Biochemist: The target is a bacterial cyclophilin TM1367-like domain-containing protein: MGERIKITAGPIVLEAELGDTETAREVIKALPIESTAQTWGDEIYFTIPVQMGRDDTARDVVGMGEIGYWPPGRAFCIFFGPTPASEGNEIRAASAVNIIGRVLGDPTVLKQVKDGDIVRLEKKD

The starting nanobody, numbered sequentially along its chain, is: QVKLQQSGGGLVQPGGSLRLSCAASESVGDDSLMGWYRQAPGNQRELVATIAGYGRTKYADSVKGRFTISRDNAKNTVYLQMNNLEPGDTAVYYCNLAVDTSRNGVVDYWGQGTQVTVSS

Folding the sequences together gives this model.
């Protein structure tokens, strides 16, 4: 089991599990994090105070509910469906993201999040 | 090793427009992040706008609806169209390129800066 976190994004509260990669550990060290969401198709992303380059988990195409870290923008990314980069039913990031975790429960509730909504990440015991 | 050459700045009256340009010395890929930051005297450098692959943009709240970022990959150039300029937009504007090199992580390259002055 990886580390559990609580994600509050606008009206939505979800739990997620972060893995045991260096990027995921750096995110855990930085908690709590407050930021402002941006949407991009069925992705929300937001800047976090973590500076990492891509690692060997990095993928352009990701899974439903996966959480990525996008190095060029220093962003925490949550995917819940196709993006403007996607072809067909794939879920494609703007460029490769380090895979750091996944949302628990139904990630499609995040479709309710709007640009500018406050996002908060907190460690859950 | 990448050099960023800026142009465009200058003096303009409130309500006026300017277009900033920033040309990279090397080809930039769709997996890079280009952007504009600004710094007024006595302030920290702040984000103005960024543009990623597939046209994904981000703007500071203070410039939304007035500024437009764009890029021309064939010319390795990023642009900032600034409309309805206000005295609060007066600053030195810096072009930024963030490249994930894998070996050395993310490397930031910065342009030399260009002054934008909005006079009353």
């Amino acid at each position: 089991m990886g580390e559990r976190i609580k994600i509050t994004a606008g009206p939505i509260v979800l739990e997620a599990e972060l893995g045991d990669t260096e990027t995921a550990r750096e995110v855990i060290k930085a908690l709590p994090i407050e930021s402002t969401a941006q949407t991009w198709g069925d992705e929300i992303y937001f800047t976090i105070p973590v500076q990492m380059g891509r690692d060997d988990t990095a993928r352009d195409v990701v899974g439903m509910g996966e959480i990525g870290y996008w190095p060029p923008g220093r962003a925490f990314c949550i995917f819940f469906g196709p993006t403007p980069a996607s072809e067909g039913n794939e879920i494609r990031a703007a460029s490769a993201v380090n895979i750091i975790g996944r949302v628990l429960g139904d990630p499609t509730v995040l479709k309710q999040v709007k640009d500018g909504d406050i996002v908060r990440l907190e460690k859950k015991d | 090793q990448v050099k960023l050459q800026q142009s465009g700045g200058g003096l303009v009256q409130p309500g006026g427009s300017l277009r900033l340009s920033c040309a990279a010395s090397e080809s930039v890929g769709d997996d890079s992040l280009m952007g504009w930051y600004r710094q007024a005297p006595g302030n920290q450098r702040e984000l103005v706008a960024t543009i990623a692959g597939y046209g994904r943009t981000k703007y500071a709240d203070s410039v939304k609806g007035r500024f437009t970022i764009s890029r021309d990959n064939a010319k390795n150039t990023v642009y900032l169209q600034m409309n309805n300029l206000e005295p609060g937009d007066t600053a030195v504007y810096y072009c930024n390129l963030a490249v994930d090199t894998s070996r050395n992580g993310v490397v930031d390259y910065w342009g030399q800066g260009t002054q934008v002055t909005v006079s009353s």

Structural biologist: Every structure and outcome here is a computed prediction, unconfirmed by experiment.

Biochemist: Binder Tyr54 rests against target Trp40, Ala85 and Ala94. Would Y54W tighten or loosen the grip?

Structural biologist: Loosen it greatly, by prediction. No reliable binding arrangement emerges, perhaps because the larger ring does not fit. The starting design remains the current lead.

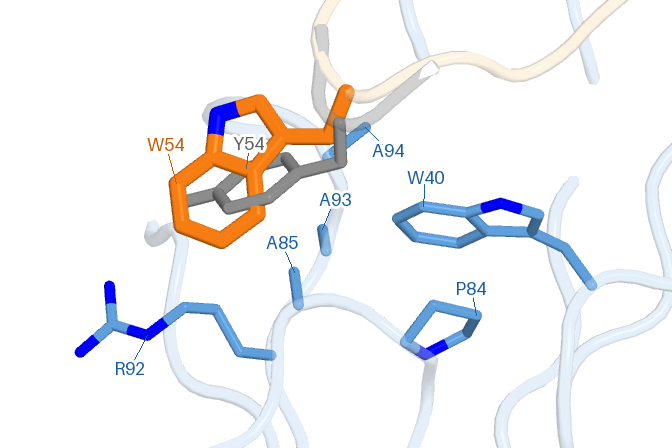
Y54W near target Trp40, Ala85 and Ala94, with the old side chain gray, the new one orange and target residues blue. In every panel, a dashed line is a polar contact in that particular model; the text goes by what most predictions agree on, which may be fewer bonds.

Biochemist: Can G53S/G55D/R56M/K58R be regarded as beneficial? Binder Gly53 grazes target Trp40 and Ala94, while Gly55 has no steady partner. Binder Arg56 lies against target Trp40, Tyr45 and Trp70 and salt-bridges Glu43; binder Lys58 touches target Gln38 and hydrogen-bonds to Thr47.

Structural biologist: Yes, predicted binding improves, and this becomes the current lead. Binder Met56 loses the salt bridge but keeps the aromatic contacts and adds target Ala94, while binder Ser102 gains a hydrogen bond to the target's Arg54 backbone. Flexible, nonpolar methionine may suit the aromatic patch, but no single substitution can be credited.

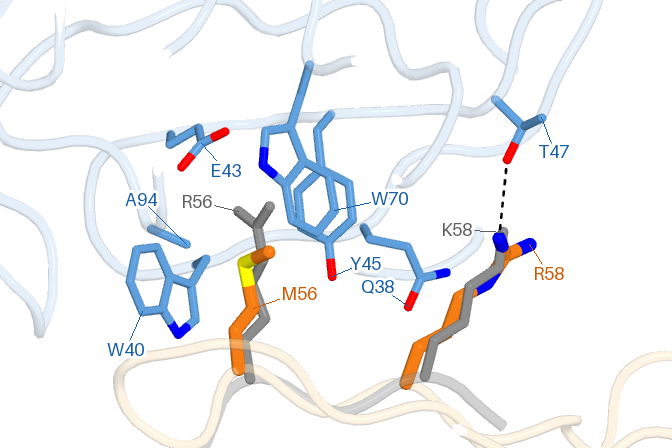
R56M/K58R near target Trp40, Glu43, Tyr45, Thr47 and Trp70.

Biochemist: Describe D30Q/M56Y/R58Q/D108W. Besides Met56 and Arg58, it replaces binder Asp30, which brushes target Ala94 and Ser95, and binder Asp108, which salt-bridges target Arg74.

Structural biologist: Decline, predicted to be large. Binder Tyr56 hydrogen-bonds to target Glu43, and Gln58 to target Thr47 and Gly73, but Trp108 merely leans on target Arg74. The lost salt bridge may outweigh the new bonds, though the effects cannot be separated.

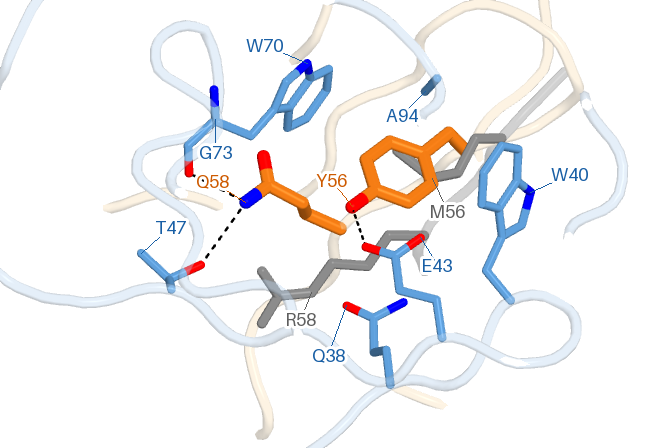
M56Y/R58Q near target Trp40, Glu43, Thr47 and Gly73.

Biochemist: Would Y54L, replacing the binder tyrosine against target Trp40, Ala85 and Ala94, tighten or loosen the grip?

Structural biologist: Loosen it sharply, in the model. Leucine keeps the first two contacts but misses Ala94. Since tryptophan also fares badly, the site seems to favor tyrosine's size and shape.

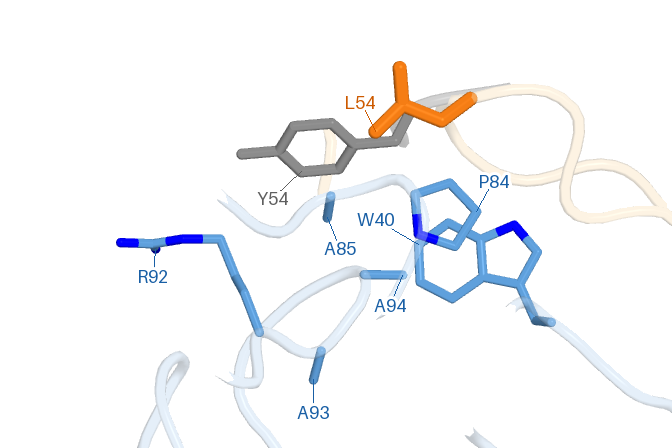
Y54L near target Trp40, Ala85 and Ala94.

Biochemist: Binder Leu33 nestles against target Trp70 and Pro72. Is L33R beneficial?

Structural biologist: No, it is predicted to be highly detrimental. Arginine retains only the Trp70 contact, and its charge probably suits this nonpolar surface poorly.

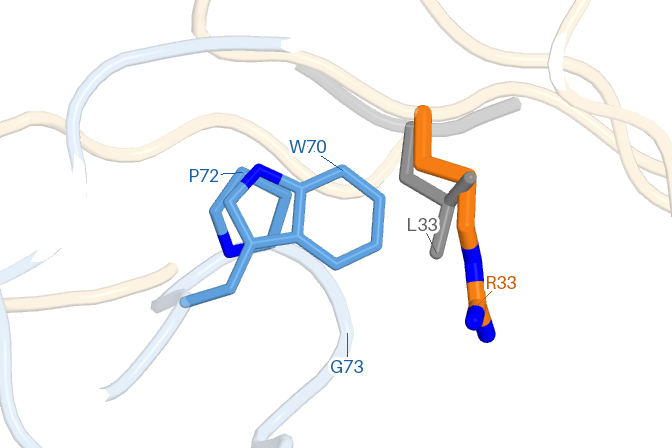
L33R near target Trp70, Pro72 and Gly73.

Biochemist: What is your word for D30R, where the binder aspartate skims target Ala94 and Ser95?

Structural biologist: Unchanged, roughly, in predicted binding, so the current lead stands. The arginine approaches target Arg92, a like charge, but may be too peripheral for repulsion to matter.

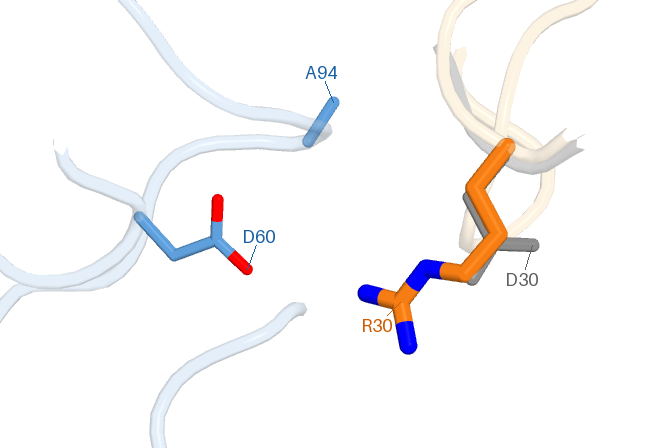
D30R near target Asp60 and Ala94.

Biochemist: Binder Ala98 just reaches target Pro72. Would A98V tighten or loosen the grip?

Structural biologist: Neither, the prediction suggests, and it is not kept. Valine meets that proline more fully, but binder Leu33 loses contact with target Trp70, so gains and losses may cancel.

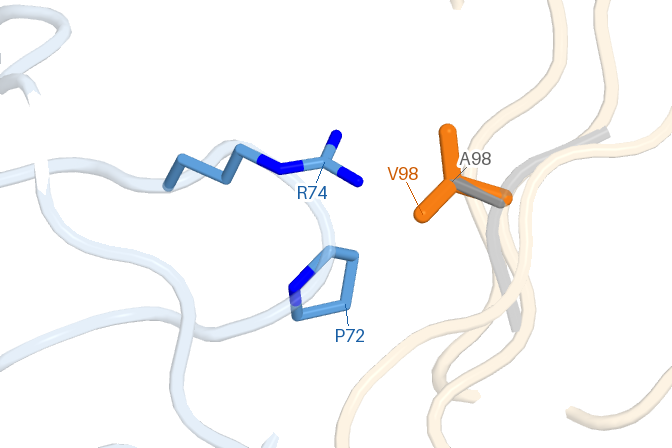
A98V near target Pro72 and Arg74.

Biochemist: Binder Val106 sits against target Pro71 and Arg74. Does V106E benefit engagement?

Structural biologist: No, modelled binding is much worse. Glutamate salt-bridges target Arg74 and touches Gln51 but leaves Pro71. The charge pair apparently cannot replace the nonpolar contact.

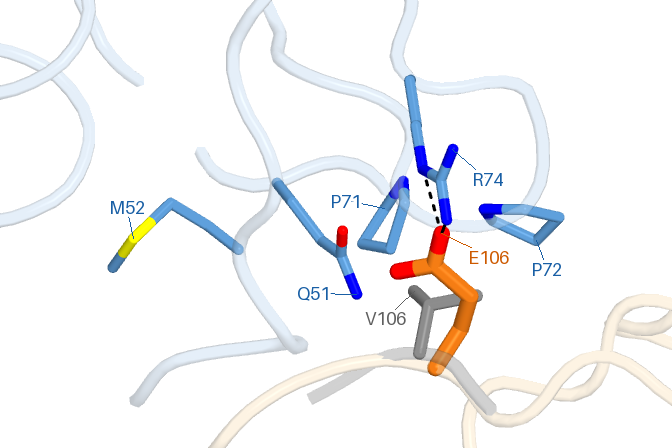
V106E near target Gln51, Pro71 and Arg74.

Biochemist: Give me a verdict on D31M/L33M/D100M/S102Q. Binder Asp31 salt-bridges target Arg54, and Leu33 covers target Trp70 and Pro72. Binder Asp100 touches target Gly53, Arg54 and Pro71 and, like binder Ser102, hydrogen-bonds to that arginine's backbone.

Structural biologist: Decline, and a steep one by prediction. The candidate cannot be placed reliably on the target. Removing both acidic groups around target Arg54 is a plausible cause, but is not isolated here.

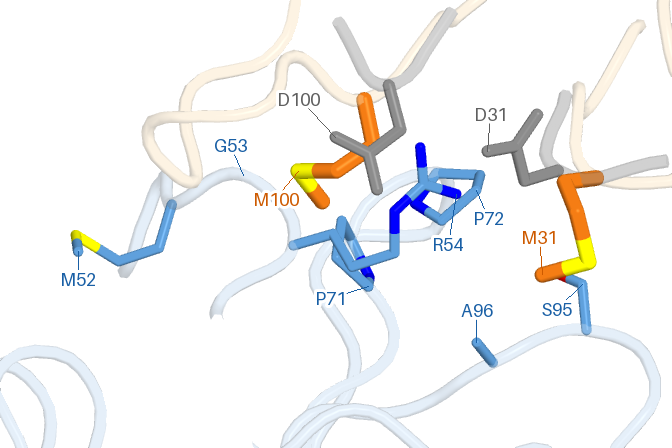
D31M/D100M laid onto the earlier design's pose, near target Gly53, Arg54 and Pro71.

Biochemist: Would S102G, removing the binder serine bonded to target Arg54's backbone, tighten or loosen the grip?

Structural biologist: Likely neither, as modelled, so serine stays. Glycine only grazes target Gly53 and Arg54. The hydrogen bond looks dispensable, so its loss in several poorer candidates probably does not explain them.

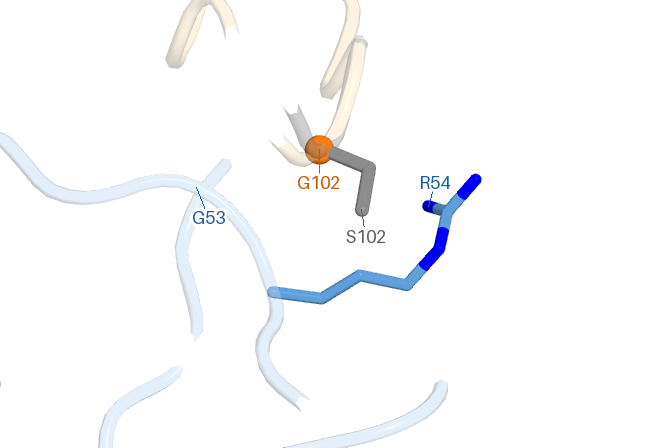
S102G near target Gly53 and Arg54.

Biochemist: Can D30G/D31H/R58H/D108L be called beneficial? Binder Asp30 makes only glancing contact, Asp31 and Asp108 pair with target Arg54 and Arg74 respectively, and binder Arg58 meets target Gln38 and Thr47.

Structural biologist: No, it is computed to be strongly detrimental. There is no dependable arrangement to inspect, though losing both salt bridges could contribute.

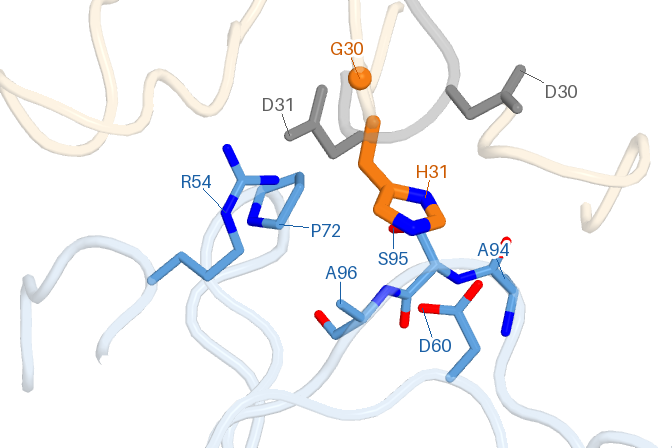
D30G/D31H laid onto the earlier design's pose, near target Arg54, Ala94 and Ser95.

Biochemist: What follows from L33Y, replacing the binder leucine on target Trp70 and Pro72?

Structural biologist: Decline in predicted binding, though less than with arginine. Tyrosine keeps both contacts and adds target Gly73, so the contacts alone do not explain it. A compact aliphatic side chain may simply fit better.

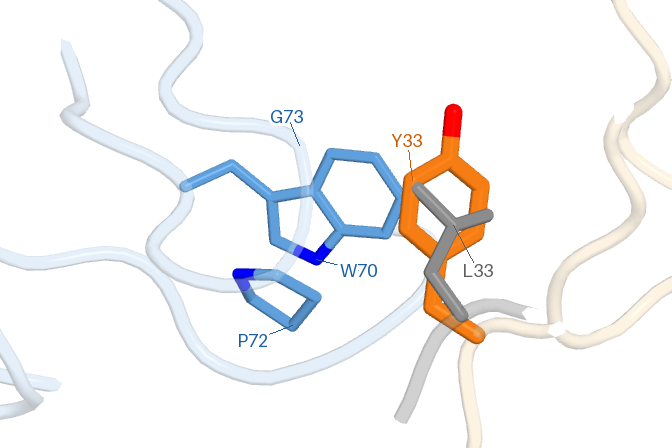
L33Y near target Trp70, Pro72 and Gly73.

Biochemist: Would D31N/D100N/S102T/G105R tighten or loosen the grip? Binder Asp31, Asp100 and Ser102 all engage target Arg54, and binder Gly105 brushes target Gly53.

Structural biologist: Loosen it severely, according to the prediction, which yields no trustworthy placement. Asparagine has roughly aspartate's shape without its charge, again hinting that the acids matter, although the new binder Arg105 could also be responsible.

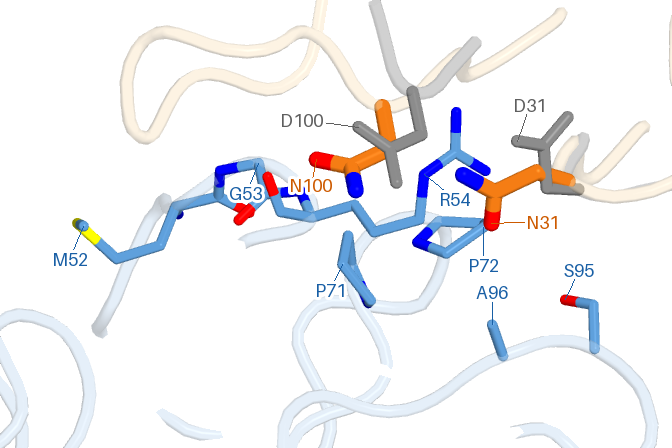
D31N/D100N laid onto the earlier design's pose, near target Gly53, Arg54 and Pro71.

Biochemist: Binder Thr101 has no consistent contact with the target. Is T101Y beneficial?

Structural biologist: Yes, predicted binding improves, making this the current lead. Tyrosine has no steady partner either, but binder Asp31 now presses against target Arg54, and binder Asp100 against target Pro72. The effect may be indirect, through the shape of the CDR3 loop that carries it.

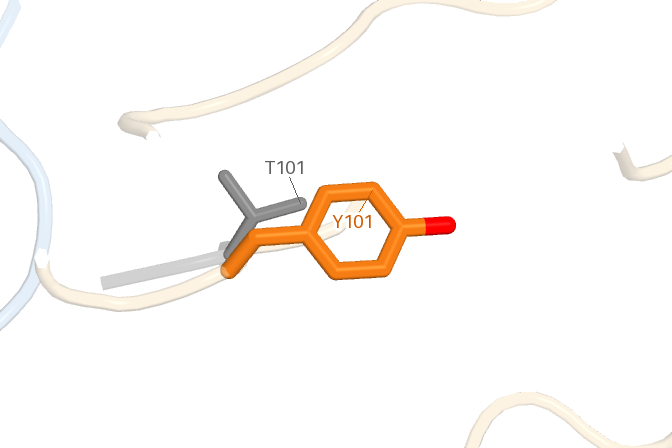
T101Y, with no target residue close enough to be drawn.

Biochemist: Sum up S53W/R58W/G105Y/D108M. Binder Ser53 skims target Trp40 and Ala94, and Gly105 skims target Gly53. Binder Arg58 holds target Gln38 and Thr47, and Asp108 pairs with target Arg74.

Structural biologist: Decline, a large one as computed. No convincing complex forms. Added bulk or the lost salt bridge could be to blame.

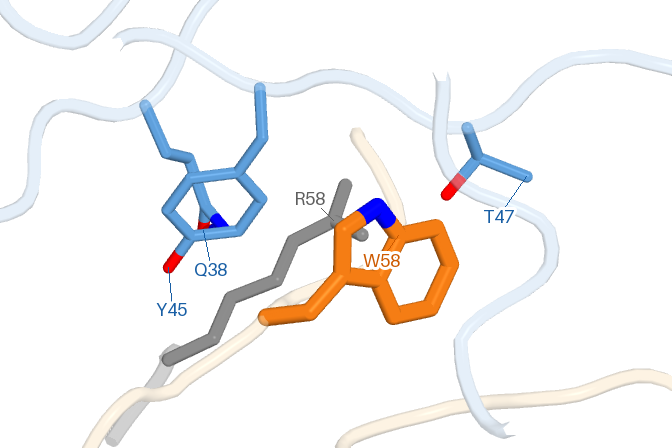
R58W near target Gln38, Tyr45 and Thr47.

Biochemist: Would D30R/S53A/M56R/S102G tighten or loosen the grip? Binder Asp30 now bonds through its backbone to target Ser95, Ser53 and Met56 flank target Trp40, and Ser102 bonds to target Arg54.

Structural biologist: Neither, by prediction, so it is not kept. Binder Arg30 retains the backbone bond and pairs with target Asp60, though near target Arg92. Binder Arg56 trades target Ala94 for the Glu43 salt bridge, while binder Ala53 and Gly102 touch only lightly. These exchanges may balance out.

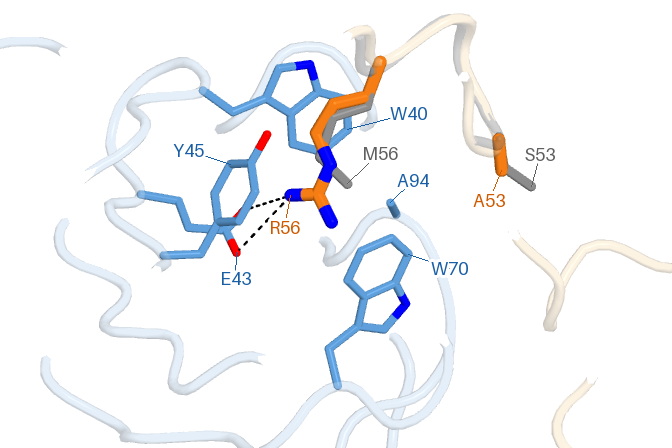
S53A/M56R near target Trp40, Glu43, Tyr45 and Trp70.

Biochemist: Which candidate is best overall?

Structural biologist: G53S/G55D/R56M/K58R/T101Y, with a confidently modelled interface and better predicted binding than the start: QVKLQQSGGGLVQPGGSLRLSCAASESVGDDSLMGWYRQAPGNQRELVATIASYDMTRYADSVKGRFTISRDNAKNTVYLQMNNLEPGDTAVYYCNLAVDYSRNGVVDYWGQGTQVTVSS

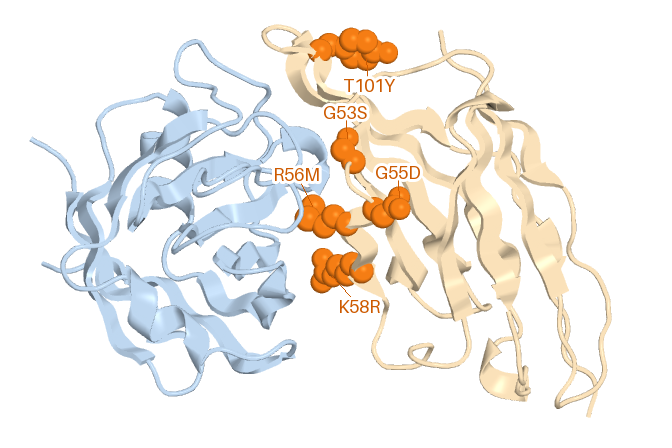
The final complex, with the target pale blue, the binder pale orange and side chains that differ from the start as orange spheres.

Biochemist: What does this target want from a binder?

Structural biologist: The predictions favor well-fitted side chains on its aromatic and proline surfaces: binder Tyr54 against target Trp40, Ala85 and Ala94, binder Leu33 against target Trp70 and Pro72, and binder Val106 against target Pro71. Long, flexible methionine or arginine appears acceptable at binder position 56, with arginine or lysine at 58 reaching target Thr47.

They also favor acids facing the target's arginines, with binder Asp31 and Asp100 at target Arg54 and binder Asp108 at target Arg74, though that evidence comes only from combined substitutions. On the binder, tyrosine at 101 helps, while 30, 98 and 102 tolerate some change. The predictions argue against tryptophan or leucine at 54, arginine or tyrosine at 33, glutamate at 106, and stripping away those acids.